The starting design was a 75-residue minibinder that laid its second helix across a fungal enoyl-CoA hydratase.

Target: MDLPKFKYILLERQGNIFVITLQRPPENRLNSEFCQEIIKAFHTIQRILGPNSEGAVITRGHDAKYWCTGLELEEEDANPFVNSDGFFPMIHTILDFPFPTVALLTGHTFGGASVMALAHDYRVMNASRGFICLPPINLGLHFHGIGTLARLKLGPKIARKMVLEAHKWTGKEALVDGLVDAVALSEDMFGVALEIARKWAPKAKMG

Starting binder: MRRRRKYLFNSIYRDMLAALTVDMIEELMAYFKKAGDYEAYFQFERLLERLLRGEVDPDDAHDQAKELLREARAR

Co-folded model of the target and the binder:
Amino acid sequence: MDLPKFKYILLERQGNIFVITLQRPPENRLNSEFCQEIIKAFHTIQRILGPNSEGAVITRGHDAKYWCTGLELEEEDANPFVNSDGFFPMIHTILDFPFPTVALLTGHTFGGASVMALAHDYRVMNASRGFICLPPINLGLHFHGIGTLARLKLGPKIARKMVLEAHKWTGKEALVDGLVDAVALSEDMFGVALEIARKWAPKAKMG
Amino acid sequence: MRRRRKYLFNSIYRDMLAALTVDMIEELMAYFKKAGDYEAYFQFERLLERLLRGEVDPDDAHDQAKELLREARAR
């Protein structure tokens, strides 16, 4: 069956492992339309796999420079519902996804994209380039649930580093702190993510 | 598909989904209160209360929040 076409995403599969490639130049910044395409991609994968199947999802950037650098600030000024139209439903969809999800952090991961990465079950980060950071200006002190997500995913010490201190992690630091499950060089990253996805794809049948 | 949700066998996921849904609802409540749309404000407030009391699961609360927003914007 042919997979749907998207404006900002390439959706591919290798058997029961689906790969979402983020392709919104230059930095894969999230606007509500892009968030809705990501949601549609996850829903499409769920529909294809069905309730009694094995499967997993990998999300990646299209190159080694960027995974995603956060929300598009200009849309926030124009649409008071931007977070409800895009960001919140996207995070909900990923976090609640019934199959294993792997964020393949091919490059820079900033702001709301750090939250998107945490919503995935597993994270693989580039060992030699790129950072993860949740800058304070994108936190909004109004979003206590982002703090809850960070605490429950990372524990209170690392959540403080991310949410309060806005620490900027390299891949090696992120591995030591437990923010990511593996690190690899650009040429090896996909293989590592695929290994994790294949390991956990059978567990989706329990779900 | 709801019976295949992660939080049916992992309360940590339920708590994360609930907390993020609270964030969404509270942002909407603040907007509609400031806009003077108290019908919408109280609809979201009632949904929030049900979520916090555990009377609606987080997935249902999220979907209901989206529907309330769609209805409010159509008016």
């Amino acid at each position: 069956m042919d997979l749907p076409k998207f404006k900002y995403i390439l959706l591919e599969r290798q058997g029961n492992i689906f790969v979402i490639t983020l392709q919104r130049p230059p930095e894969n910044r999230l606007n509500s339309e892009f968030c809705q395409e990501i949601i549609k991609a996850f829903h499409t994968i769920q529909r294809i796999l069905g309730p009694n199947s094995e499967g997993a999802v990998i999300t990646r950037g299209h190159d080694a420079k960027y995974w995603c650098t956060g929300l598009e600030l200009e849309e926030e000024d124009a649409n008071p519902f931007v977070n409800s139209d895009g960001f919140f439903p996207m995070i909900h969809t990923i976090l609640d996804f019934p199959f294993p999800t792997v964020a393949l952090l091919t490059g820079h991961t900033f702001g709301g994209a750090s939250v998107m990465a945490l919503a995935h079950d597993y994270r693989v980060m580039n060992a030699s380039r790129g950072f993860i950071c949740l800058p304070p200006i994108n936190l909004g002190l109004h979003f206590h649930g982002i703090g809850t997500l960070a605490r429950l995913k990372l524990g209170p010490k690392i959540a403080r580093k991310m949410v309060l201190e806005a620490h900027k992690w390299t891949g090696k630091e992120a591995l030591v702190d437990g923010l990511v499950d593996a690190v690899a060089l650009s040429e090896d990253m996909f293989g590592v993510a695929l290994e994790i996805a294949r390991k956990w794809a059978p567990k989706a049948k329990m779900g | 598909m709801r019976r295949r949700r992660k939080y049916l066998f992992n309360s940590i996921y339920r708590d994360m989904l609930a907390a993020l849904t609270v964030d969404m609802i509270e942002e909407l409540m603040a907007y509609f209160k400031k806009a003077g749309d108290y019908e919408a404000y109280f609809q979201f407030e009632r949904l929030l209360e049900r979520l916090l009391r555990g009377e609606v699961d987080p997935d249902d609360a999220h979907d209901q929040a989206k529907e309330l927003l769609r209805e409010a914007r159509a008016r």

Along that helix, Met16 and Leu17 rested on target Leu95, Asp23 hydrogen-bonded to the target backbone from His144 to Ile146, and Leu28, Tyr31 and Phe32 gathered around target Phe81. The fourth helix and the N-terminus added flanking contacts. All structures and binding outcomes here were computed, not measured.

## Mutant 1

The binder bearing Leu20Val/Glu27Arg was predicted to stick far worse than its parent, the starting design. Leu20 had packed against target Gly145 and Ile146, and Glu27 had hydrogen-bonded to target Asn83. No reliable pose emerged to separate the effects of shortening one and reversing the other's charge.

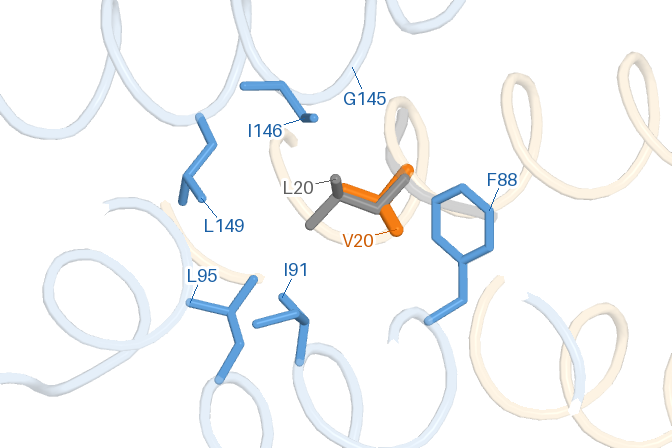
Leu20Val overlaid on the parent's pose near target Gly145 and Ile146, with the old side chain gray, the new orange and target residues blue. Throughout, dashed lines are the polar contacts of just the one model drawn; the description keeps to bonds found in a majority of the models.

## Mutant 2

In the model, Arg4Gln/Asp15Ser/Glu27His made the binder far less sticky. Arg4 had hydrogen-bonded to the backbone of target Ala204, while Asp15 only grazed the target. Replacing Glu27 again coincided with an uncertain pose.

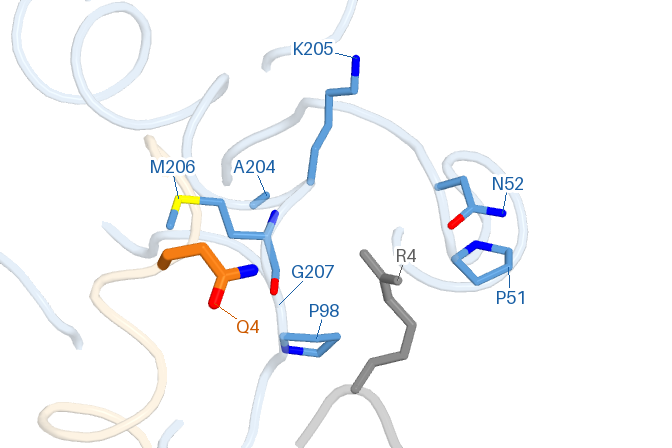
Arg4Gln overlaid on the parent's pose near target Pro98 and Ala204.

## Mutant 3

I read Arg4Gln/Leu69Ala as a non-event for predicted binding. Gln4 traded the backbone hydrogen bond for packing on target Pro98, and Ala69 lost contact with target Phe81. Arg4Gln alone therefore seemed unlikely to explain mutant 2.

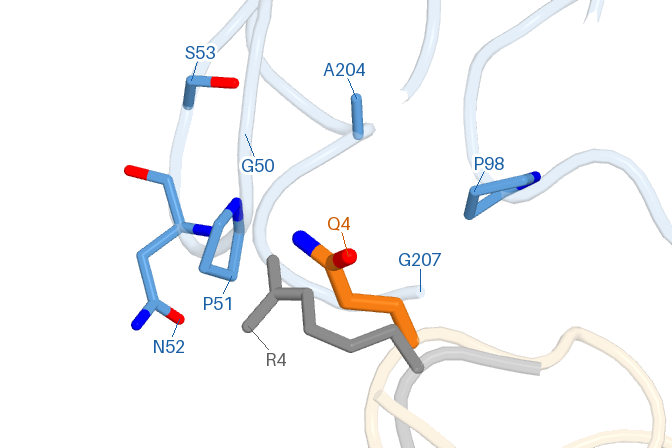
Arg4Gln near target Pro98 and Ala204.

## Mutant 4

With Leu20Asp/Leu28Phe in place, the binder was expected to bind far worse, and its placement was unclear. A charge beside greasy target Ile146 may have been costly, as may extra bulk where Leu28 had met target Phe81 and Ser84.

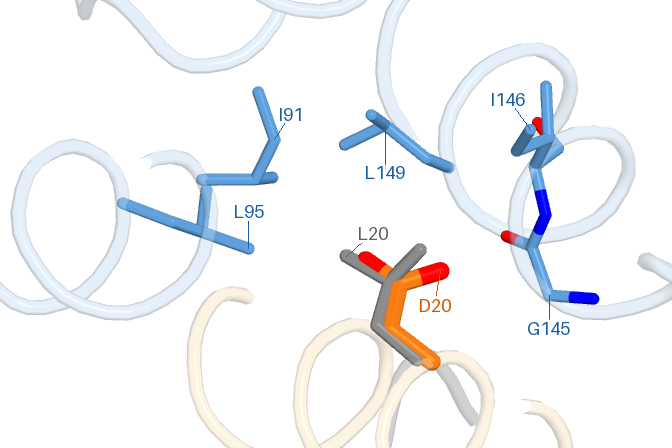
Leu20Asp overlaid on the parent's pose near target Ile91, Leu95 and Ile146.

## Mutant 5

The Leu20Ile/Asp23Ile/Asp59Glu variant was predicted to engage far less strongly than the parent. Isoleucine could not supply Asp23's side-chain hydrogen bonds, and Glu59 kept a negative charge where Asp59 had neighbored target Asp96. Without a dependable pose, the cause stayed open.

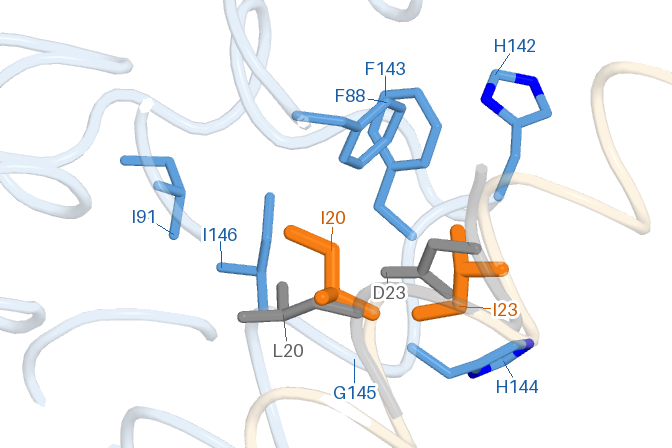
Leu20Ile/Asp23Ile overlaid on the parent's pose near target Phe88 and His144 to Ile146.

## Mutant 6

The binder bearing Arg4Tyr/His62Phe was predicted to stick about as well as the parent. Tyr4 made no lasting contact, while Phe62 kept histidine's packing on target Pro89 and His92 and added Phe88. The parent stayed.

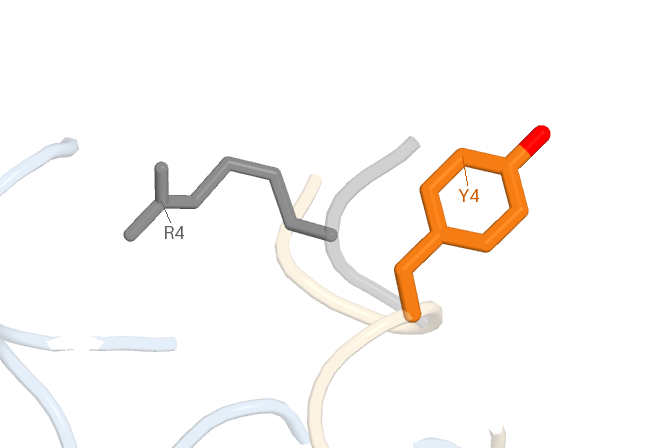
Arg4Tyr, with the old binder overlaid on the new pose and no target residue close enough to draw.

## Mutant 7

Asp23His/Leu28Ser rendered the modelled binder far less sticky. His23 still touched target Phe88 but lost the backbone hydrogen bonds, and Ser28 no longer reached target Phe81. Either loss could have mattered.

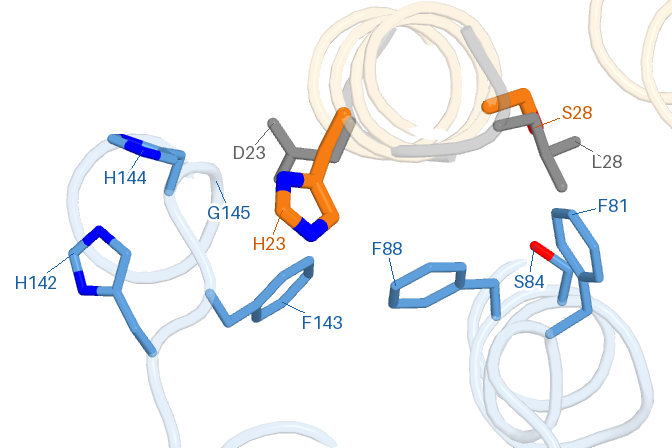
Asp23His/Leu28Ser near target Phe81, Phe88 and Gly145.

## Mutant 8

Met16Phe/Glu49Ile came out as a loss for predicted binding. Phe16 reached target Val115, Leu118 and Ala119 but gave up Leu152, while position 49 stayed off the interface. Perhaps the rigid ring fitted this hydrophobic pocket less comfortably than flexible methionine.

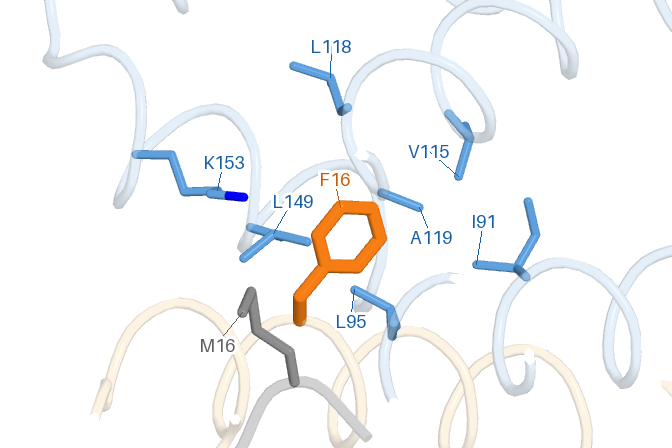
Met16Phe among target Leu95, Val115, Leu118 and Leu149.

## Mutant 9

With Leu17Val/Asp23Ser in place, the binder was expected to bind better, and it became the parent. Val17 kept target His92 and Leu95 but let go of Asp96. Ser23 retained target Phe88 and a hydrogen bond to the Gly145 backbone. A small, neutral polar group may suit that spot by bonding without burying a charge, though neither substitution was tested alone.

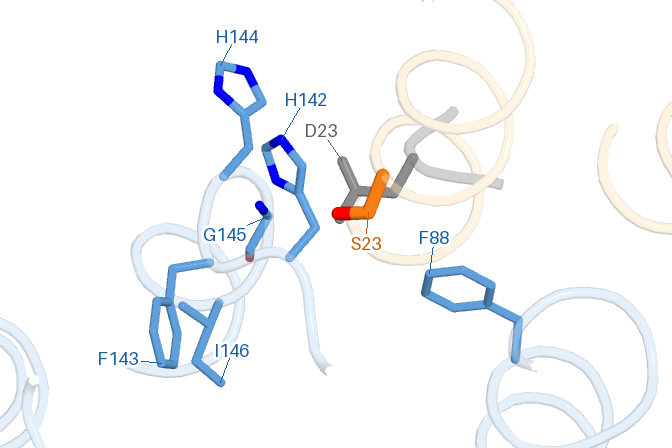
Asp23Ser beside target Phe88 and Gly145.

## Mutant 10

The Arg2Trp/Glu27Asp variant engaged far less strongly in the prediction than the new parent. Arg2 had scarcely met the target, whereas Trp2 packed broadly around target Pro98 and Trp200. However, the shorter Asp27 lost its hydrogen bond to target Asn83, and Lys6 lost contacts too. The added packing evidently did not compensate.

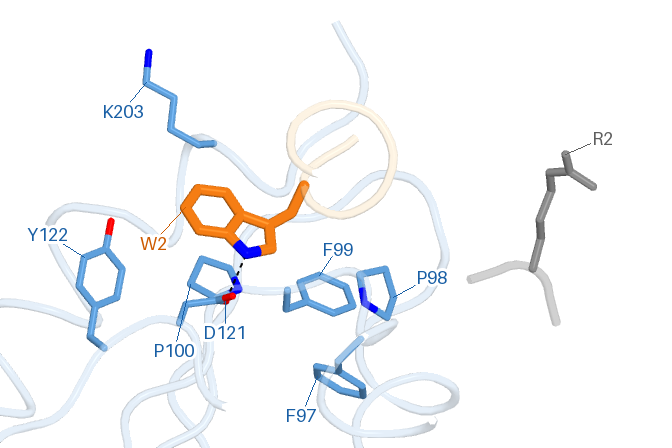
Arg2Trp near target Pro98, Phe99 and Asp121, with the old binder overlaid on the new pose.

## Mutant 11

The binder bearing Val17Ser/His62Phe was predicted to stick much as the parent did, and was not kept. Ser17 only brushed target His92 and Leu95, while Phe62 added target Pro89. A loss and a gain may have cancelled.

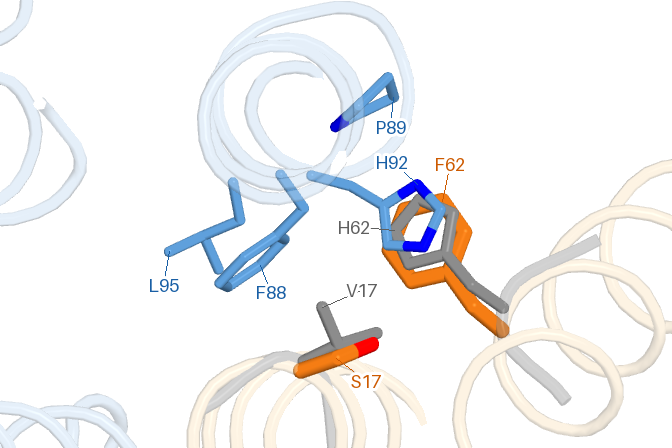
Val17Ser/His62Phe near target Phe88, Pro89, His92 and Leu95.

## Mutant 12

In the model, Tyr7Ser/Asp15Glu/Glu26Arg left the binder far less sticky. Tyr7 had been marginal, but Glu15 loosened the packing on target Leu152, Arg26 lost Glu26's hydrogen bond to target His144, and the binder shifted.

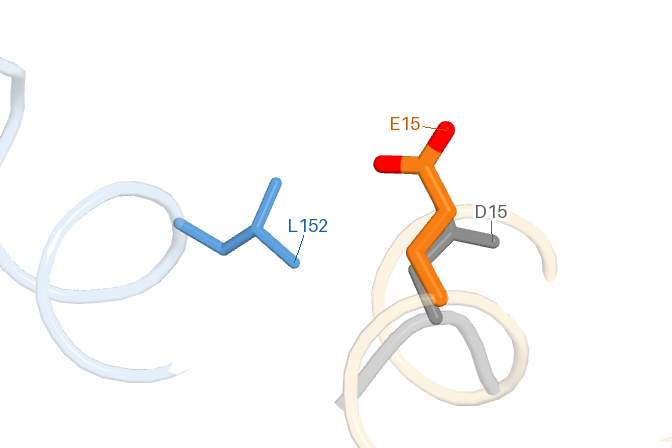
Asp15Glu beside target Leu152.

## Mutant 13

I read Arg4Ala/Arg73Gln as a large loss for predicted binding. Ala4 left target Pro51 and Pro98, Gln73 gave up the salt bridge to target Asp85, and the pose moved. Since position 4 had tolerated other replacements, the salt bridge was the likelier cause.

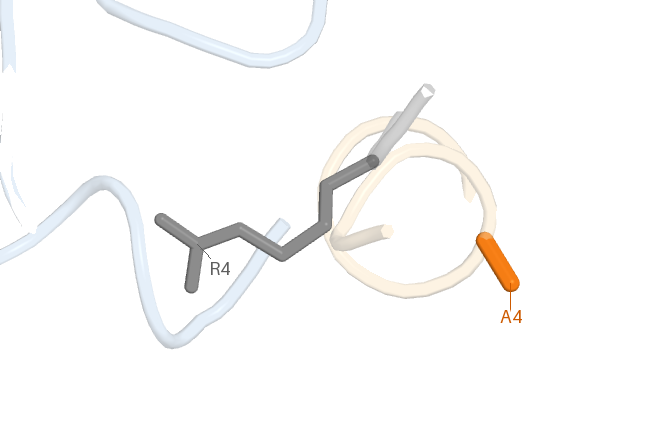
Arg4Ala, with the old binder overlaid on the new pose and no target residue close enough to draw.

## Mutant 14

With Phe9Lys/Glu39Arg/His62Phe in place, the binder was expected to bind better, and all three were carried forward. Phe62 packed on target Phe88, Pro89 and His92, and Ser23 gained a hydrogen bond to the target Ile146 backbone. Positions 9 and 39 made no steady contact before or after. His62Phe had already appeared in two neutral mutants, so it could not take sole credit.

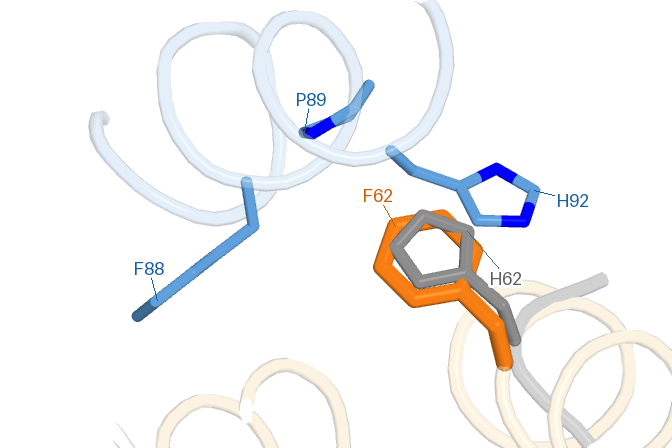
His62Phe against target Phe88, Pro89 and His92.

## Mutant 15

The Tyr13Trp/Met24Leu variant was predicted to engage less strongly than this updated parent. Trp13 exchanged hydrogen bonds with target Asp121 and Lys153 for one to the Leu95 backbone, while Leu24 preserved packing on target Ser84 and Phe88. The larger ring may have fitted poorly.

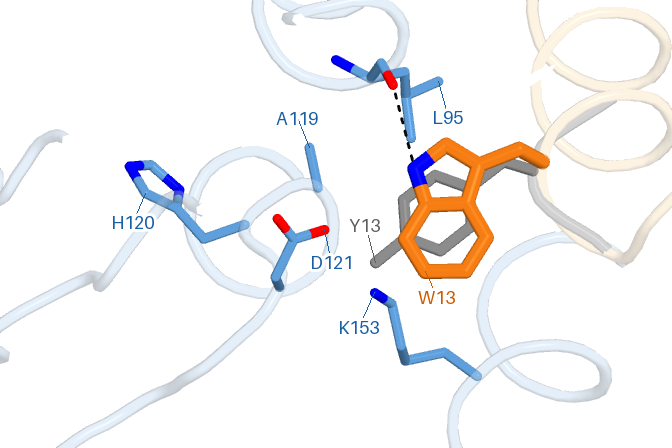
Tyr13Trp near target Leu95, Asp121 and Lys153.

## Mutant 16

The binder bearing Tyr7Ser/Glu26Arg/Lys66Leu was predicted to stick about as well as the parent, which stayed. Position 7 remained off the target, and Leu66 merely grazed target Ser84. Glu26 had already lost its hydrogen bond in this parent, perhaps making arginine cheaper than in mutant 12.

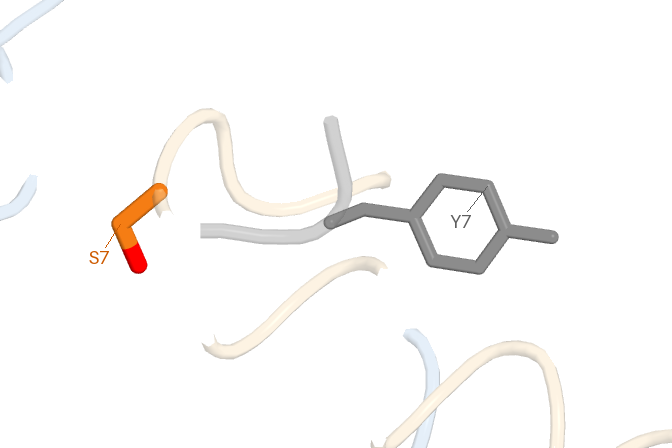
Tyr7Ser, with the old binder overlaid on the new pose and no target residue close enough to draw.

## Mutant 17

Tyr7His/Tyr13Leu/Leu20Met made the modelled binder less sticky. His7 stayed clear of the target, and Leu13 kept target Leu95 but lost tyrosine's hydrogen bonds. Met20 left target His92 and reached Val115, Ile146 and Leu149, possibly unsettling binder Val17 and Ala19, which both shed contacts.

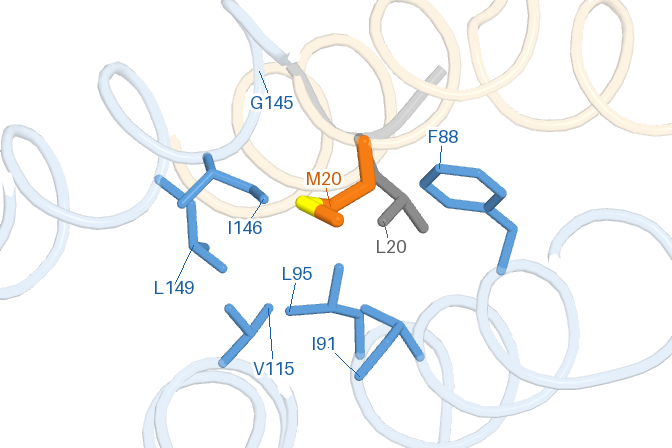
Leu20Met among target Phe88, Ile91, Val115 and Leu149.

## Mutant 18

Tyr13Val/Asp15Glu was a non-event for predicted binding, and was not kept. Glu15 still packed on target Leu152, while Val13 only skimmed target Leu95. Tyrosine's hydrogen bonds thus seemed dispensable, so their loss alone did not explain mutants 15 and 17.

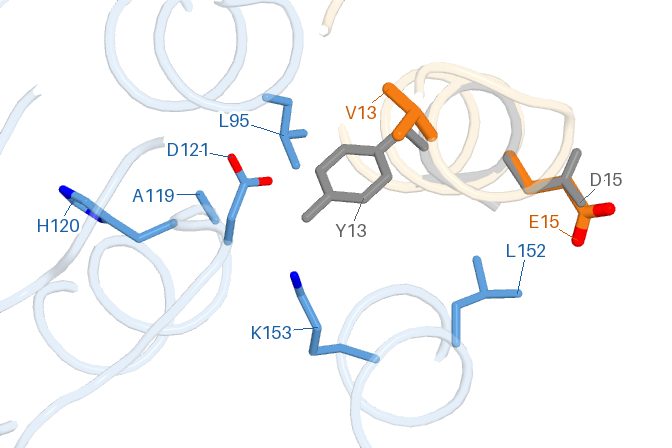
Tyr13Val/Asp15Glu near target Leu95, Asp121, Leu152 and Lys153.

## What the target wants

The best design was mutant 14, carrying Phe9Lys/Leu17Val/Asp23Ser/Glu39Arg/His62Phe, with a confidently modelled interface and better predicted binding than the start.

Final binder: MRRRRKYLKNSIYRDMVAALTVSMIEELMAYFKKAGDYRAYFQFERLLERLLRGEVDPDDAFDQAKELLREARAR

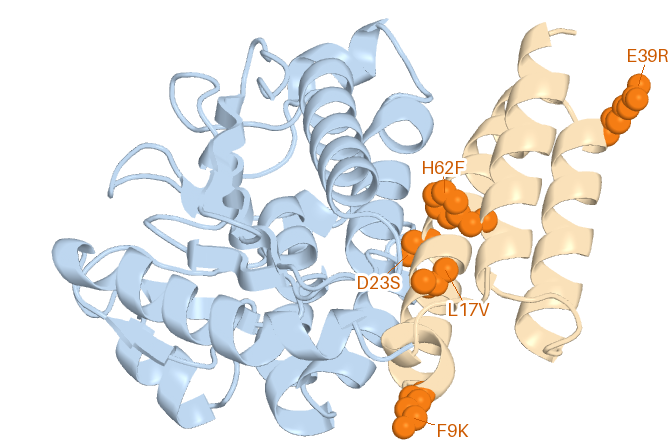
The final complex, with the target pale blue, the binder pale orange and side chains that differ from the start as orange spheres.

The predictions favored a hydrophobic face on the second helix: flexible Met16 against target Leu95 and Leu149, Leu20 against target Phe88 and Ile91, and Leu28, Tyr31 and Phe32 around target Phe81. Val17 and Phe62 suited the patch around target His92. Among polar side chains, they favored a small hydrogen-bonding residue at 23 facing the target's Gly145 and Ile146 backbone, Glu27 reaching target Asn83, and Arg73 pairing with target Asp85.

Positions 4, 7 and 69 looked more forgiving. Larger residues at 16 and 23, and every replacement tried at 20, 27, 28 or 73, accompanied weaker predicted binding. These always came with other substitutions, so they are choices to avoid provisionally.